The target was an antibiotic biosynthesis monooxygenase from Alphaproteobacteria, or possibly one domain of it. Its site was mostly helical, with tyrosines and small hydrophobic side chains lying among many charged residues.

Target sequence: MPDEVILRRWTGKVATERAAEYAKYMAETGIEEVETTDGNLGHQITLRDLGDGTTEITALSWWVSMDAVKAFAGDEPGRARYYTVDDIYLVDRPDFVEHHVVFAGFTQPER

The starting binder, a 73-residue minibinder, met this site with its second and third helices: SRELVRAYEQVRAAVAELLALLKEKGDPDYEFLKGKFEQALEEIAASLDDPKAARSLLRIARVFVELIAERYQ

This is the structural model for those sequences.
């Protein structure tokens, strides 16, 4: 078992009517970039309707270590980076990405 | 490289086709999307001498063109 599993968590906000489009983008690009990286243990995209016309989209990924995260995200893994086209959807762009030590866990869901 | 320039021209053409569709359909995001895609194309053109960056930008632009076009399928 890994000694210290890391959850990498990014949450952005989009207009609710466009949330499905952006989630598809994140899933398509995340599958190719995140899941093929050494040390990645899986990822999920979640949606939370905030009830005010906006929806939170959260990208979750699990890693064997912080070193694996840095190999993926670079030396400043807590800084969010964006493409210009992300501004088509993002109502709010957080500056930071969170990293959490996983203390206890669940078996990941079957697909 | 010639391959990247060809890929750029293909994406530029796809963006133009999408924008024409959005204008025809009266999409409320037309002016905003036009500005963002024009900025994205400028970034790609400026990155053609950095193949890794250019391929990444081109891939992302293609994905967004296809996703937005699905609004009218």
């Amino acid at each position: 078992m890994p000694d210290e599993v890391i959850l990498r968590r990014w949450t952005g906000k989009v207009a609710t009517e466009r949330a499905a489009e952006y989630a598809k983008y994140m899933a398509e690009t995340g599958i190719e970039e995140v899941e093929t990286t050494d040390g990645n243990l899986g990822h999920q995209i979640t949606l939370r309707d905030l009830g005010d016309g906006t929806t939170e989209i959260t990208a979750l990924s699990w890693w064997v270590s912080m070193d694996a995260v840095k190999a993926f995200a670079g030396d400043e893994p807590g800084r969010a980076r964006y493409y210009t086209v992300d501004d088509i959807y993002l109502v709010d762009r957080p500056d930071f990405v969170e990293h959490h030590v996983v203390f206890a866990g669940f078996t990941q869901p079957e697909r | 490289s010639r391959e990247l320039v060809r890929a750029y021209e293909q994406v530029r053409a796809a963006v133009a086709e999408l924008l024409a569709l959005l204008k025809e359909k009266g999409d409320p995001d037309y002016e905003f999307l036009k500005g963002k895609f024009e900025q994205a194309l400028e970034e790609i053109a400026a990155s053609l001498d950095d193949p890794k960056a250019a391929r990444s930008l081109l891939r992302i632009a293609r994905v967004f063109v296809e996703l937005i076009a699905e609004r009218y399928q």

All structures were computed, and each swap's effect was inferred from those models rather than measured. Each design was built on and compared with the best so far, called the reference.

The first design set glutamate 70 to glutamine against the starting binder, and predicted binding was a tie. On helix 3, a salt bridge to the target's Lys24 became a hydrogen bond, suggesting that the charge was dispensable. The start remained the reference.

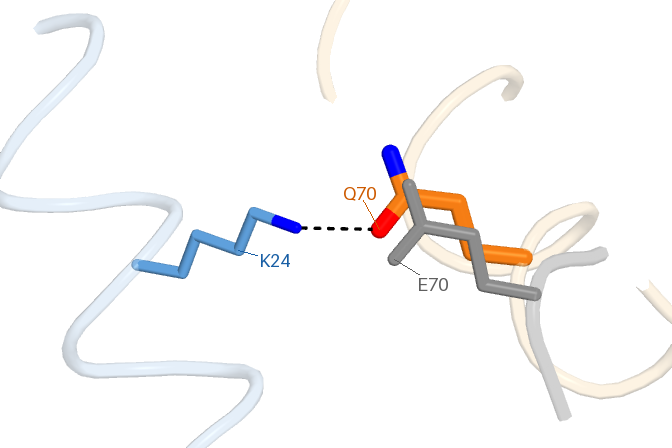
Glutamate 70 to glutamine beside Lys24, with the old side chain gray, the new one orange and the target blue. Throughout, dashed lines are the polar contacts of just the one model drawn; the text counts only contacts that most of the models share.

Swapping leucine 33 to isoleucine and isoleucine 60 to histidine made the modelled binder far stickier. Position 33, on helix 2, still rested on the target's Ile88. On helix 3, histidine kept the contacts with the target's Tyr25 and Tyr83, reached Thr29 and Glu33, and hydrogen-bonded to Tyr25 and Glu33. A polar ring probably suited these hydroxyl and carboxylate groups, though neither swap was tested alone. Both entered the reference.

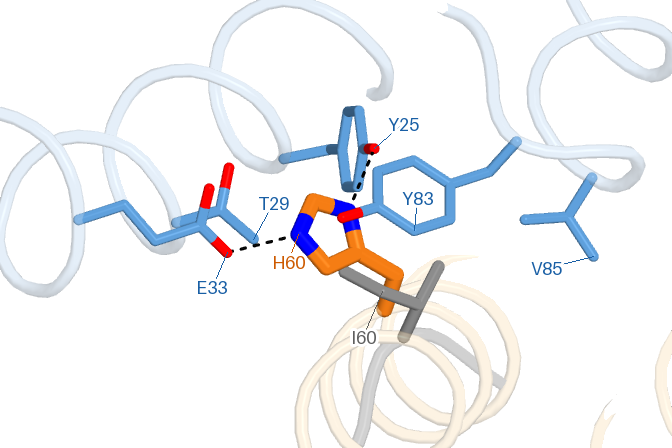
Isoleucine 60 to histidine among the target's Tyr25, Thr29, Glu33 and Tyr83.

Taking on alanine 40 to serine and serine 56 to glutamate brought a predicted loss of binding. Position 40 only grazed the target either way. Position 56 gave up a hydrogen bond to the target's Tyr83 and put a negative charge near Glu33, a likely source of repulsion.

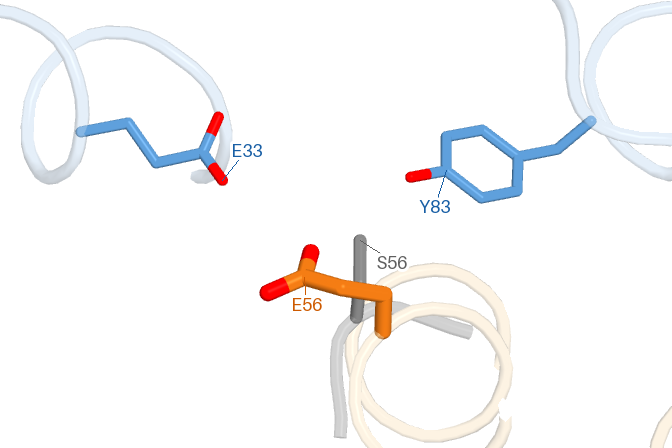
Serine 56 to glutamate near the target's Glu33 and Tyr83.

With lysine 36 to methionine and histidine 60 to arginine, the modelled complex seemed more loosely bound. Methionine still packed against the target but could not keep lysine's salt bridge to Asp87. Arginine formed one with the target's Glu33, while the binder's Phe37 and Gln39 lost contacts, hinting at a poorer fit along helix 2.

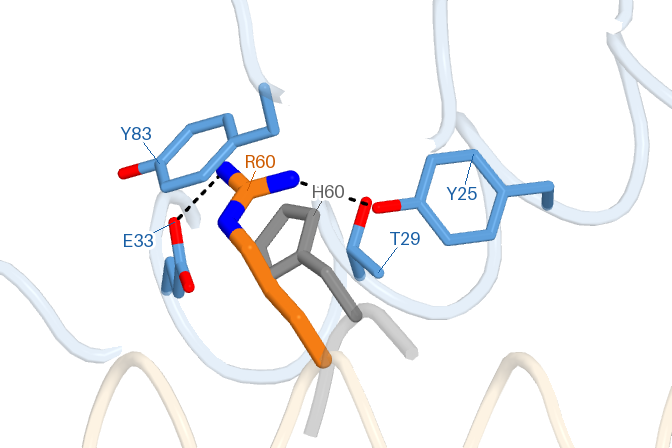
Histidine 60 to arginine among the target's Tyr25, Thr29, Glu33 and Tyr83.

After glutamine 39 to serine and histidine 60 to tryptophan, predicted affinity was far lower. The short serine scarcely reached the target's Thr84, where glutamine had rested. Tryptophan hydrogen-bonded to the target's Tyr83 but lost histidine's bonds to Tyr25 and Glu33, perhaps because the larger ring placed its nitrogen differently.

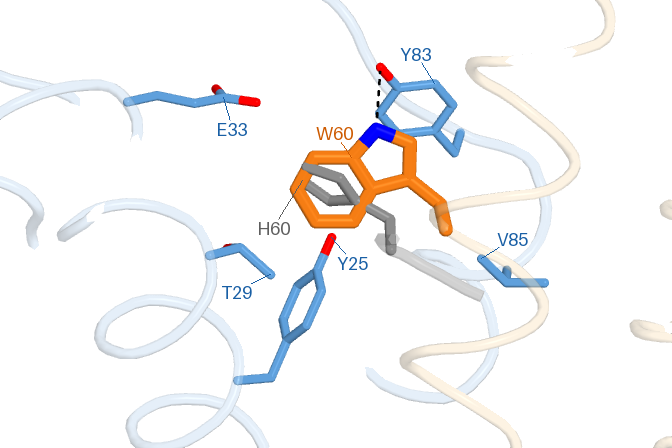
Histidine 60 to tryptophan among the target's Tyr25, Thr29, Glu33 and Tyr83.

The prediction for phenylalanine 37 to serine with leucine 57 to valine was weaker binding. Valine kept leucine's contact with the target's Tyr83, but serine lost the ring's hold on Val85 and Ile88. The binder's Phe64, Ile68 and Arg71 also shed contacts, so the cost may have been spread across the interface.

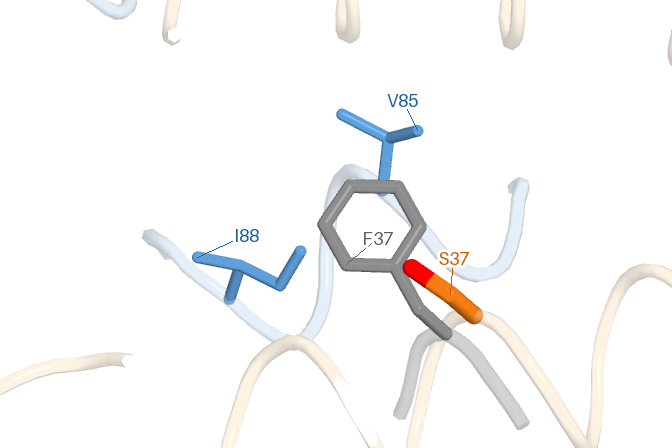
Phenylalanine 37 to serine beside the target's Val85 and Ile88.

Against glutamine 39 to histidine plus arginine 71 to tyrosine, the reference held a large advantage in predicted binding. Position 39 stayed against the target's Thr84. Tyrosine still touched the target's Glu21 but lost arginine's salt bridge to it, which may have outweighed removing a positive charge from beside the target's Arg18.

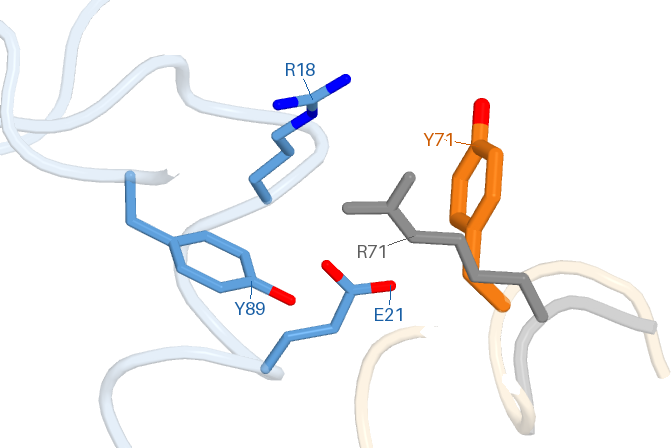
Arginine 71 to tyrosine near the target's Arg18, Glu21 and Tyr89.

Swapping phenylalanine 32 to tyrosine and lysine 36 to methionine left the modelled binder far less sticky. The ring moved from the target's Asp87 to Thr84 and Ile88, hydrogen-bonding to the Thr84 backbone. Methionine lost the Asp87 salt bridge and only brushed the surface. As in the earlier design with this methionine, the binder's Phe37 and Gln39 lost their packing.

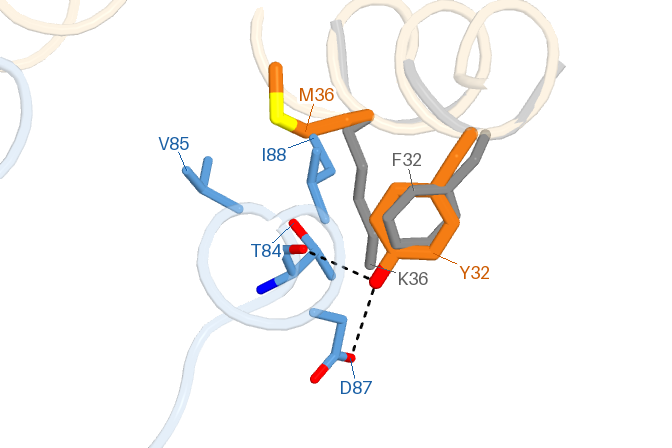
Phenylalanine 32 to tyrosine and lysine 36 to methionine near the target's Thr84, Val85, Asp87 and Ile88, with the old binder laid onto the new pose.

Adopting leucine 67 to aspartate and arginine 71 to lysine meant a large computed loss of binding. Leucine had lain against the target's Lys24 and Tyr25, whereas aspartate lost that packing and sat near the similarly charged Glu28. Lysine stayed close to the target's positive Arg18 without bridging to Glu21. Either swap could have hurt.

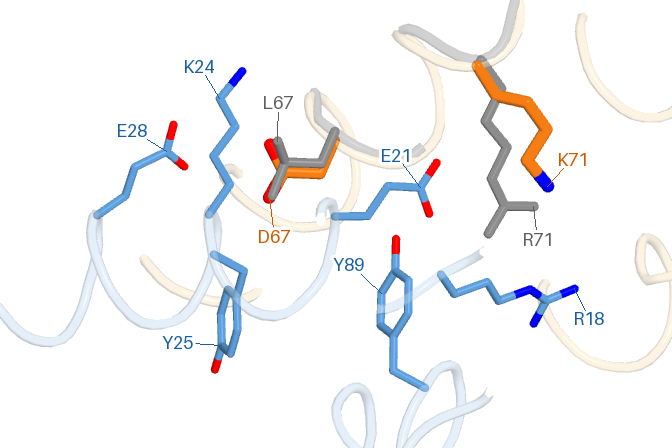
Leucine 67 to aspartate and arginine 71 to lysine near the target's Arg18, Glu21, Lys24, Tyr25 and Glu28.

With lysine 36 to proline and phenylalanine 64 to tyrosine, the predicted complex seemed just as tightly bound. Proline touched the target's Ile88 but lost Asp87, while tyrosine kept most of the old ring's packing and hydrogen-bonded to the target's Asp86. The effects may have cancelled, or both may have been small. Neither swap was kept.

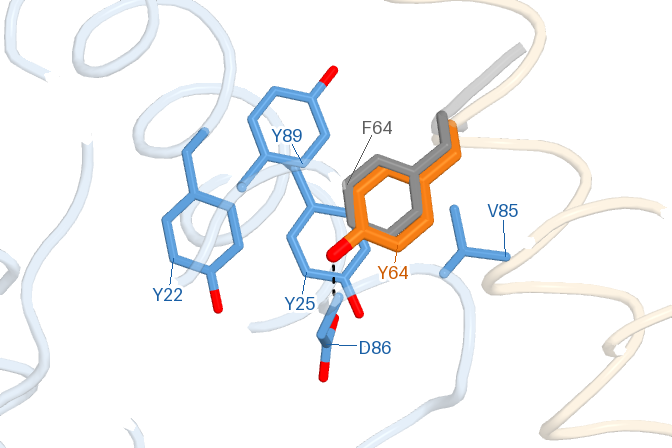
Phenylalanine 64 to tyrosine among the target's Tyr25, Val85, Asp86 and Tyr89.

After alanine 53 to glutamate and leucine 67 to valine, computed affinity was higher. Alanine had made no lasting contact, but glutamate reached from helix 3 to form a salt bridge with Arg81, in a target loop. Valine kept the packing on the target's Lys24 and Tyr25 and added Glu21, and the binder's Arg62 paired with the target's Glu32. Charge pairing and fit may both have helped, and this design became the reference.

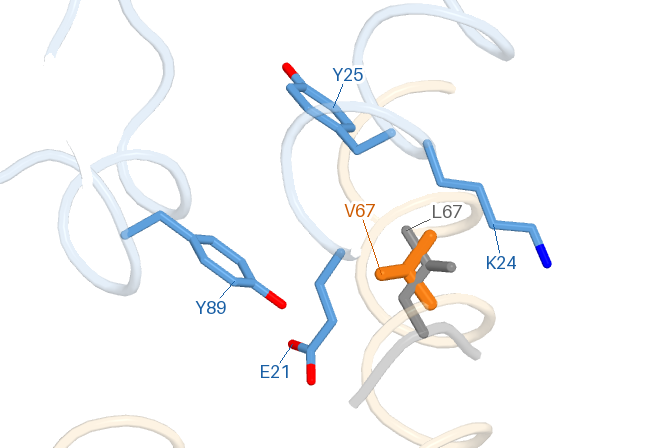
Leucine 67 to valine beside the target's Glu21, Lys24 and Tyr25.

Phenylalanine 37 to valine with histidine 60 to arginine was predicted to leave binding about unchanged. Valine lost touch with the target's Val85 and Ile88, and arginine replaced histidine's hydrogen bonds with a salt bridge to the target's Glu33. The contacts did not explain why this pair was tolerated when similar swaps had fared worse. The reference stood.

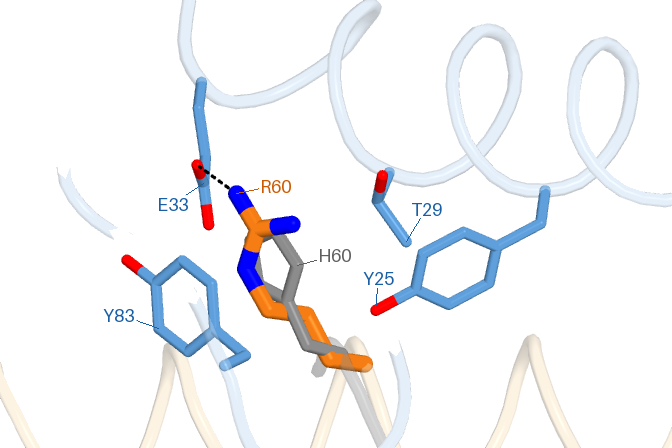
Histidine 60 to arginine with the target's Tyr25, Thr29, Glu33 and Tyr83.

When serine 56 to threonine plus glutamate 70 to arginine met the reference, predicted binding favored the reference. Threonine touched the target's Tyr83 without serine's hydrogen bond, and position 70 switched its salt bridge from the target's Lys24 to Glu28. Both designs that replaced the binder's Ser56 fared worse, hinting that serine suited this spot.

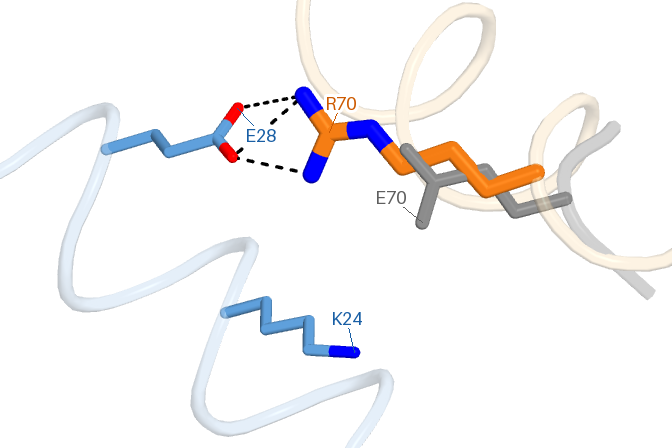
Glutamate 70 to arginine near the target's Lys24 and Glu28.

Histidine 60 to tyrosine and valine 67 to asparagine rendered the binder far less sticky in the model. Tyrosine kept a hydrogen bond to the target's Glu33 but lost the one to Tyr25. The polar asparagine only skimmed the target's Glu21, Lys24 and Tyr25, where valine had packed. Both losses plausibly contributed.

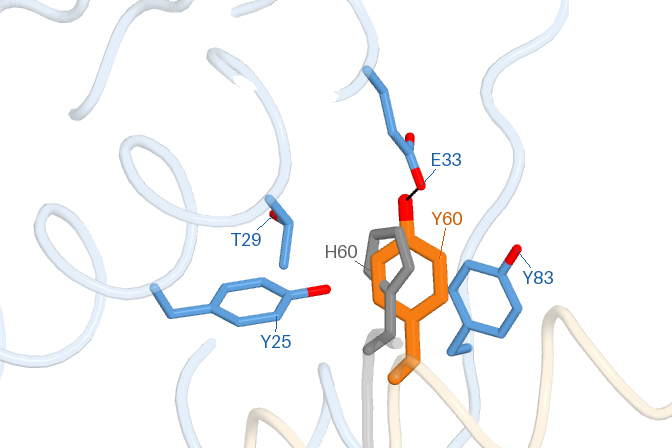
Histidine 60 to tyrosine among the target's Tyr25, Thr29, Glu33 and Tyr83.

Taking on phenylalanine 64 to methionine alone improved predicted binding. Methionine kept the target's Tyr25, Val85 and Tyr89 as partners and released Tyr22 and Asp86. The target's Tyr89 also gained packing from the binder's Ile68 and a hydrogen bond from its Arg71, so the flexible side chain may have let helix 3 settle better. The swap joined the reference.

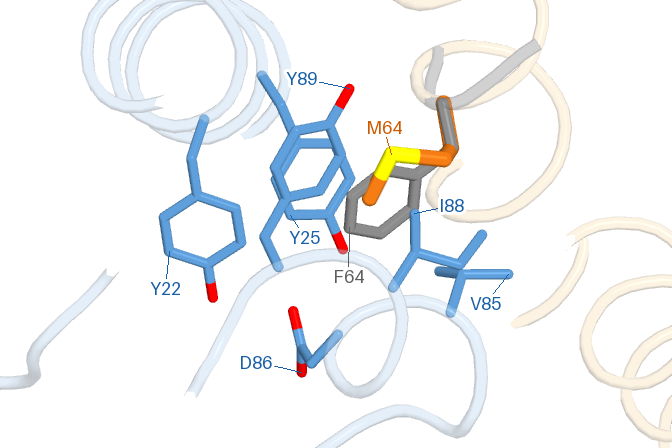
Phenylalanine 64 to methionine among the target's Tyr22, Tyr25, Val85, Asp86 and Tyr89.

With valine 5 to isoleucine and methionine 64 to alanine, the modelled complex seemed about as tightly bound. Position 5, on helix 1, had no steady contact either way. Alanine still touched the target's Tyr25 and Val85, but the contacts with Tyr89 disappeared. Methionine's benefit may therefore have owed more to removing the bulky ring than to those contacts. The reference was unchanged.

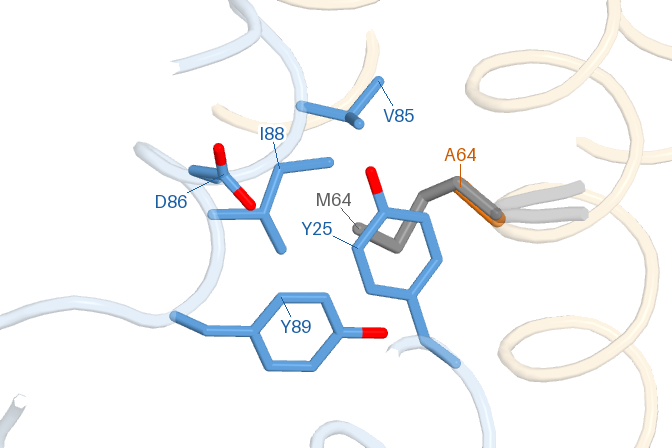
Methionine 64 to alanine among the target's Tyr25, Val85, Ile88 and Tyr89.

After glutamate 70 to leucine, expected affinity was about the same. Leucine lay against the target's Lys24 without a salt bridge, again suggesting that this charge pair added little. The swap was not carried forward.

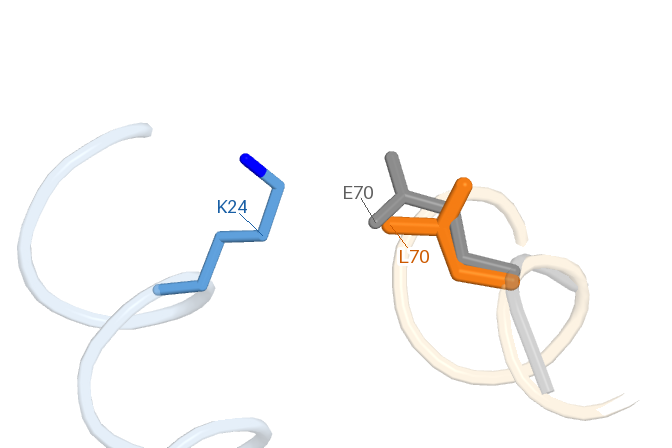
Glutamate 70 to leucine beside the target's Lys24.

Lysine 36 to tyrosine with valine 67 to lysine was expected to weaken binding. Tyrosine preserved the packing at position 36 but not the salt bridge to the target's Asp87. The new lysine left the target's Glu21 and paired with Glu28, while the binder's Arg62 lost its bridge to the target's Glu32. The new pairing apparently did not cover the losses.

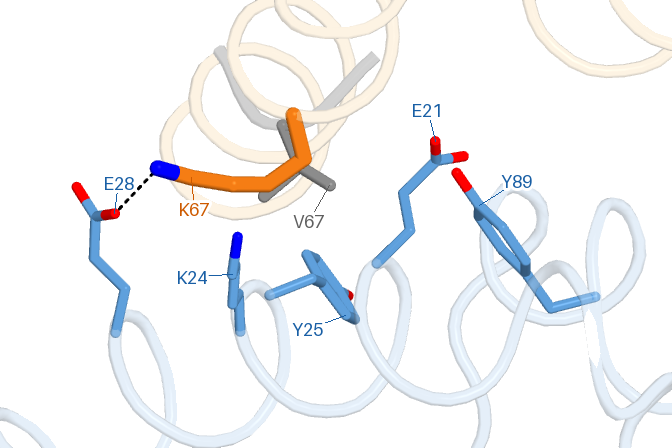
Valine 67 to lysine near the target's Glu21, Lys24, Tyr25 and Glu28.

Comparing phenylalanine 32 to tyrosine plus methionine 64 to arginine with the reference gave the reference the advantage in predicted binding. Tyrosine added a hydrogen bond to the backbone of the target's Asp87. Arginine hydrogen-bonded to the target's Tyr25 and the Val85 backbone and paired with Asp86, but the binder's Ile68 and Arg71 lost their hold on the target's Tyr89. Placing a charge among hydrophobic neighbors may have cost more than the new bonds returned.

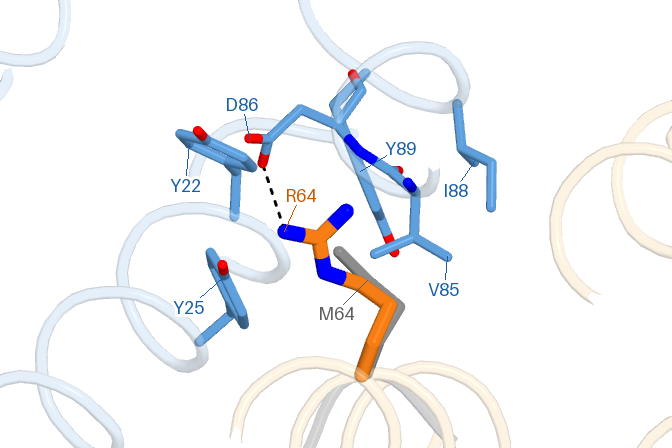
Methionine 64 to arginine among the target's Tyr25, Val85, Asp86 and Tyr89.

The best design overall combined leucine 33 to isoleucine, alanine 53 to glutamate, isoleucine 60 to histidine, phenylalanine 64 to methionine and leucine 67 to valine. It was predicted to bind far better than the start, with a confidently modelled interface.

Its sequence: SRELVRAYEQVRAAVAELLALLKEKGDPDYEFIKGKFEQALEEIAASLDDPKEARSLLRHARVMVEVIAERYQ

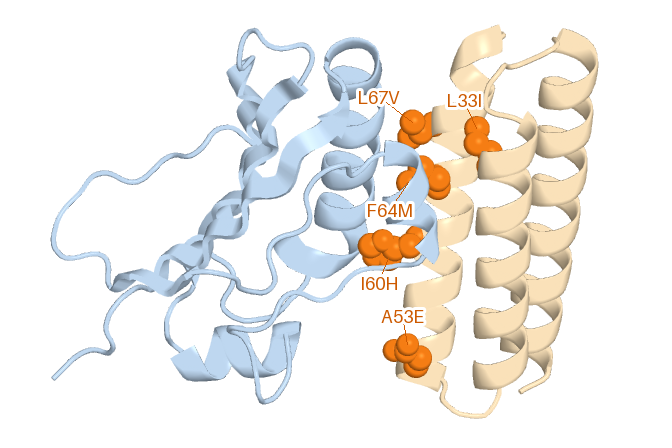
The whole final complex, with the target pale blue, the binder pale orange and side chains that differ from the start as orange spheres.

The predictions favored a binder whose helix 3 carried most of the interface. Histidine was preferred at 60, hydrogen-bonding to the target's Tyr25 and Glu33, with modest nonpolar side chains at 63, 64 and 67 around that same tyrosine. Serine at 56 bonded to the target's Tyr83, and opposite charges met nearby: the binder's Glu53 with the target's Arg81, its Arg59 and Arg62 with the target's Glu32, and its Arg71 with the target's Glu21. On helix 2, positions 32, 33, 36, 37 and 39 covered the target's stretch from Thr84 to Ile88, with lysine at 36 a sound though not essential choice. Position 70 accepted glutamine or leucine.

The predictions went against designs with large aromatics at 60, polar or charged residues at 67, arginine at 64, tyrosine at 32, methionine at 36, replacements for arginine at 71, or new acids beside the target's Glu28 or Glu33. Those warnings all came from paired swaps, so the individual blame remained uncertain. The only predicted gain traced to a single swap came from methionine in place of phenylalanine at 64.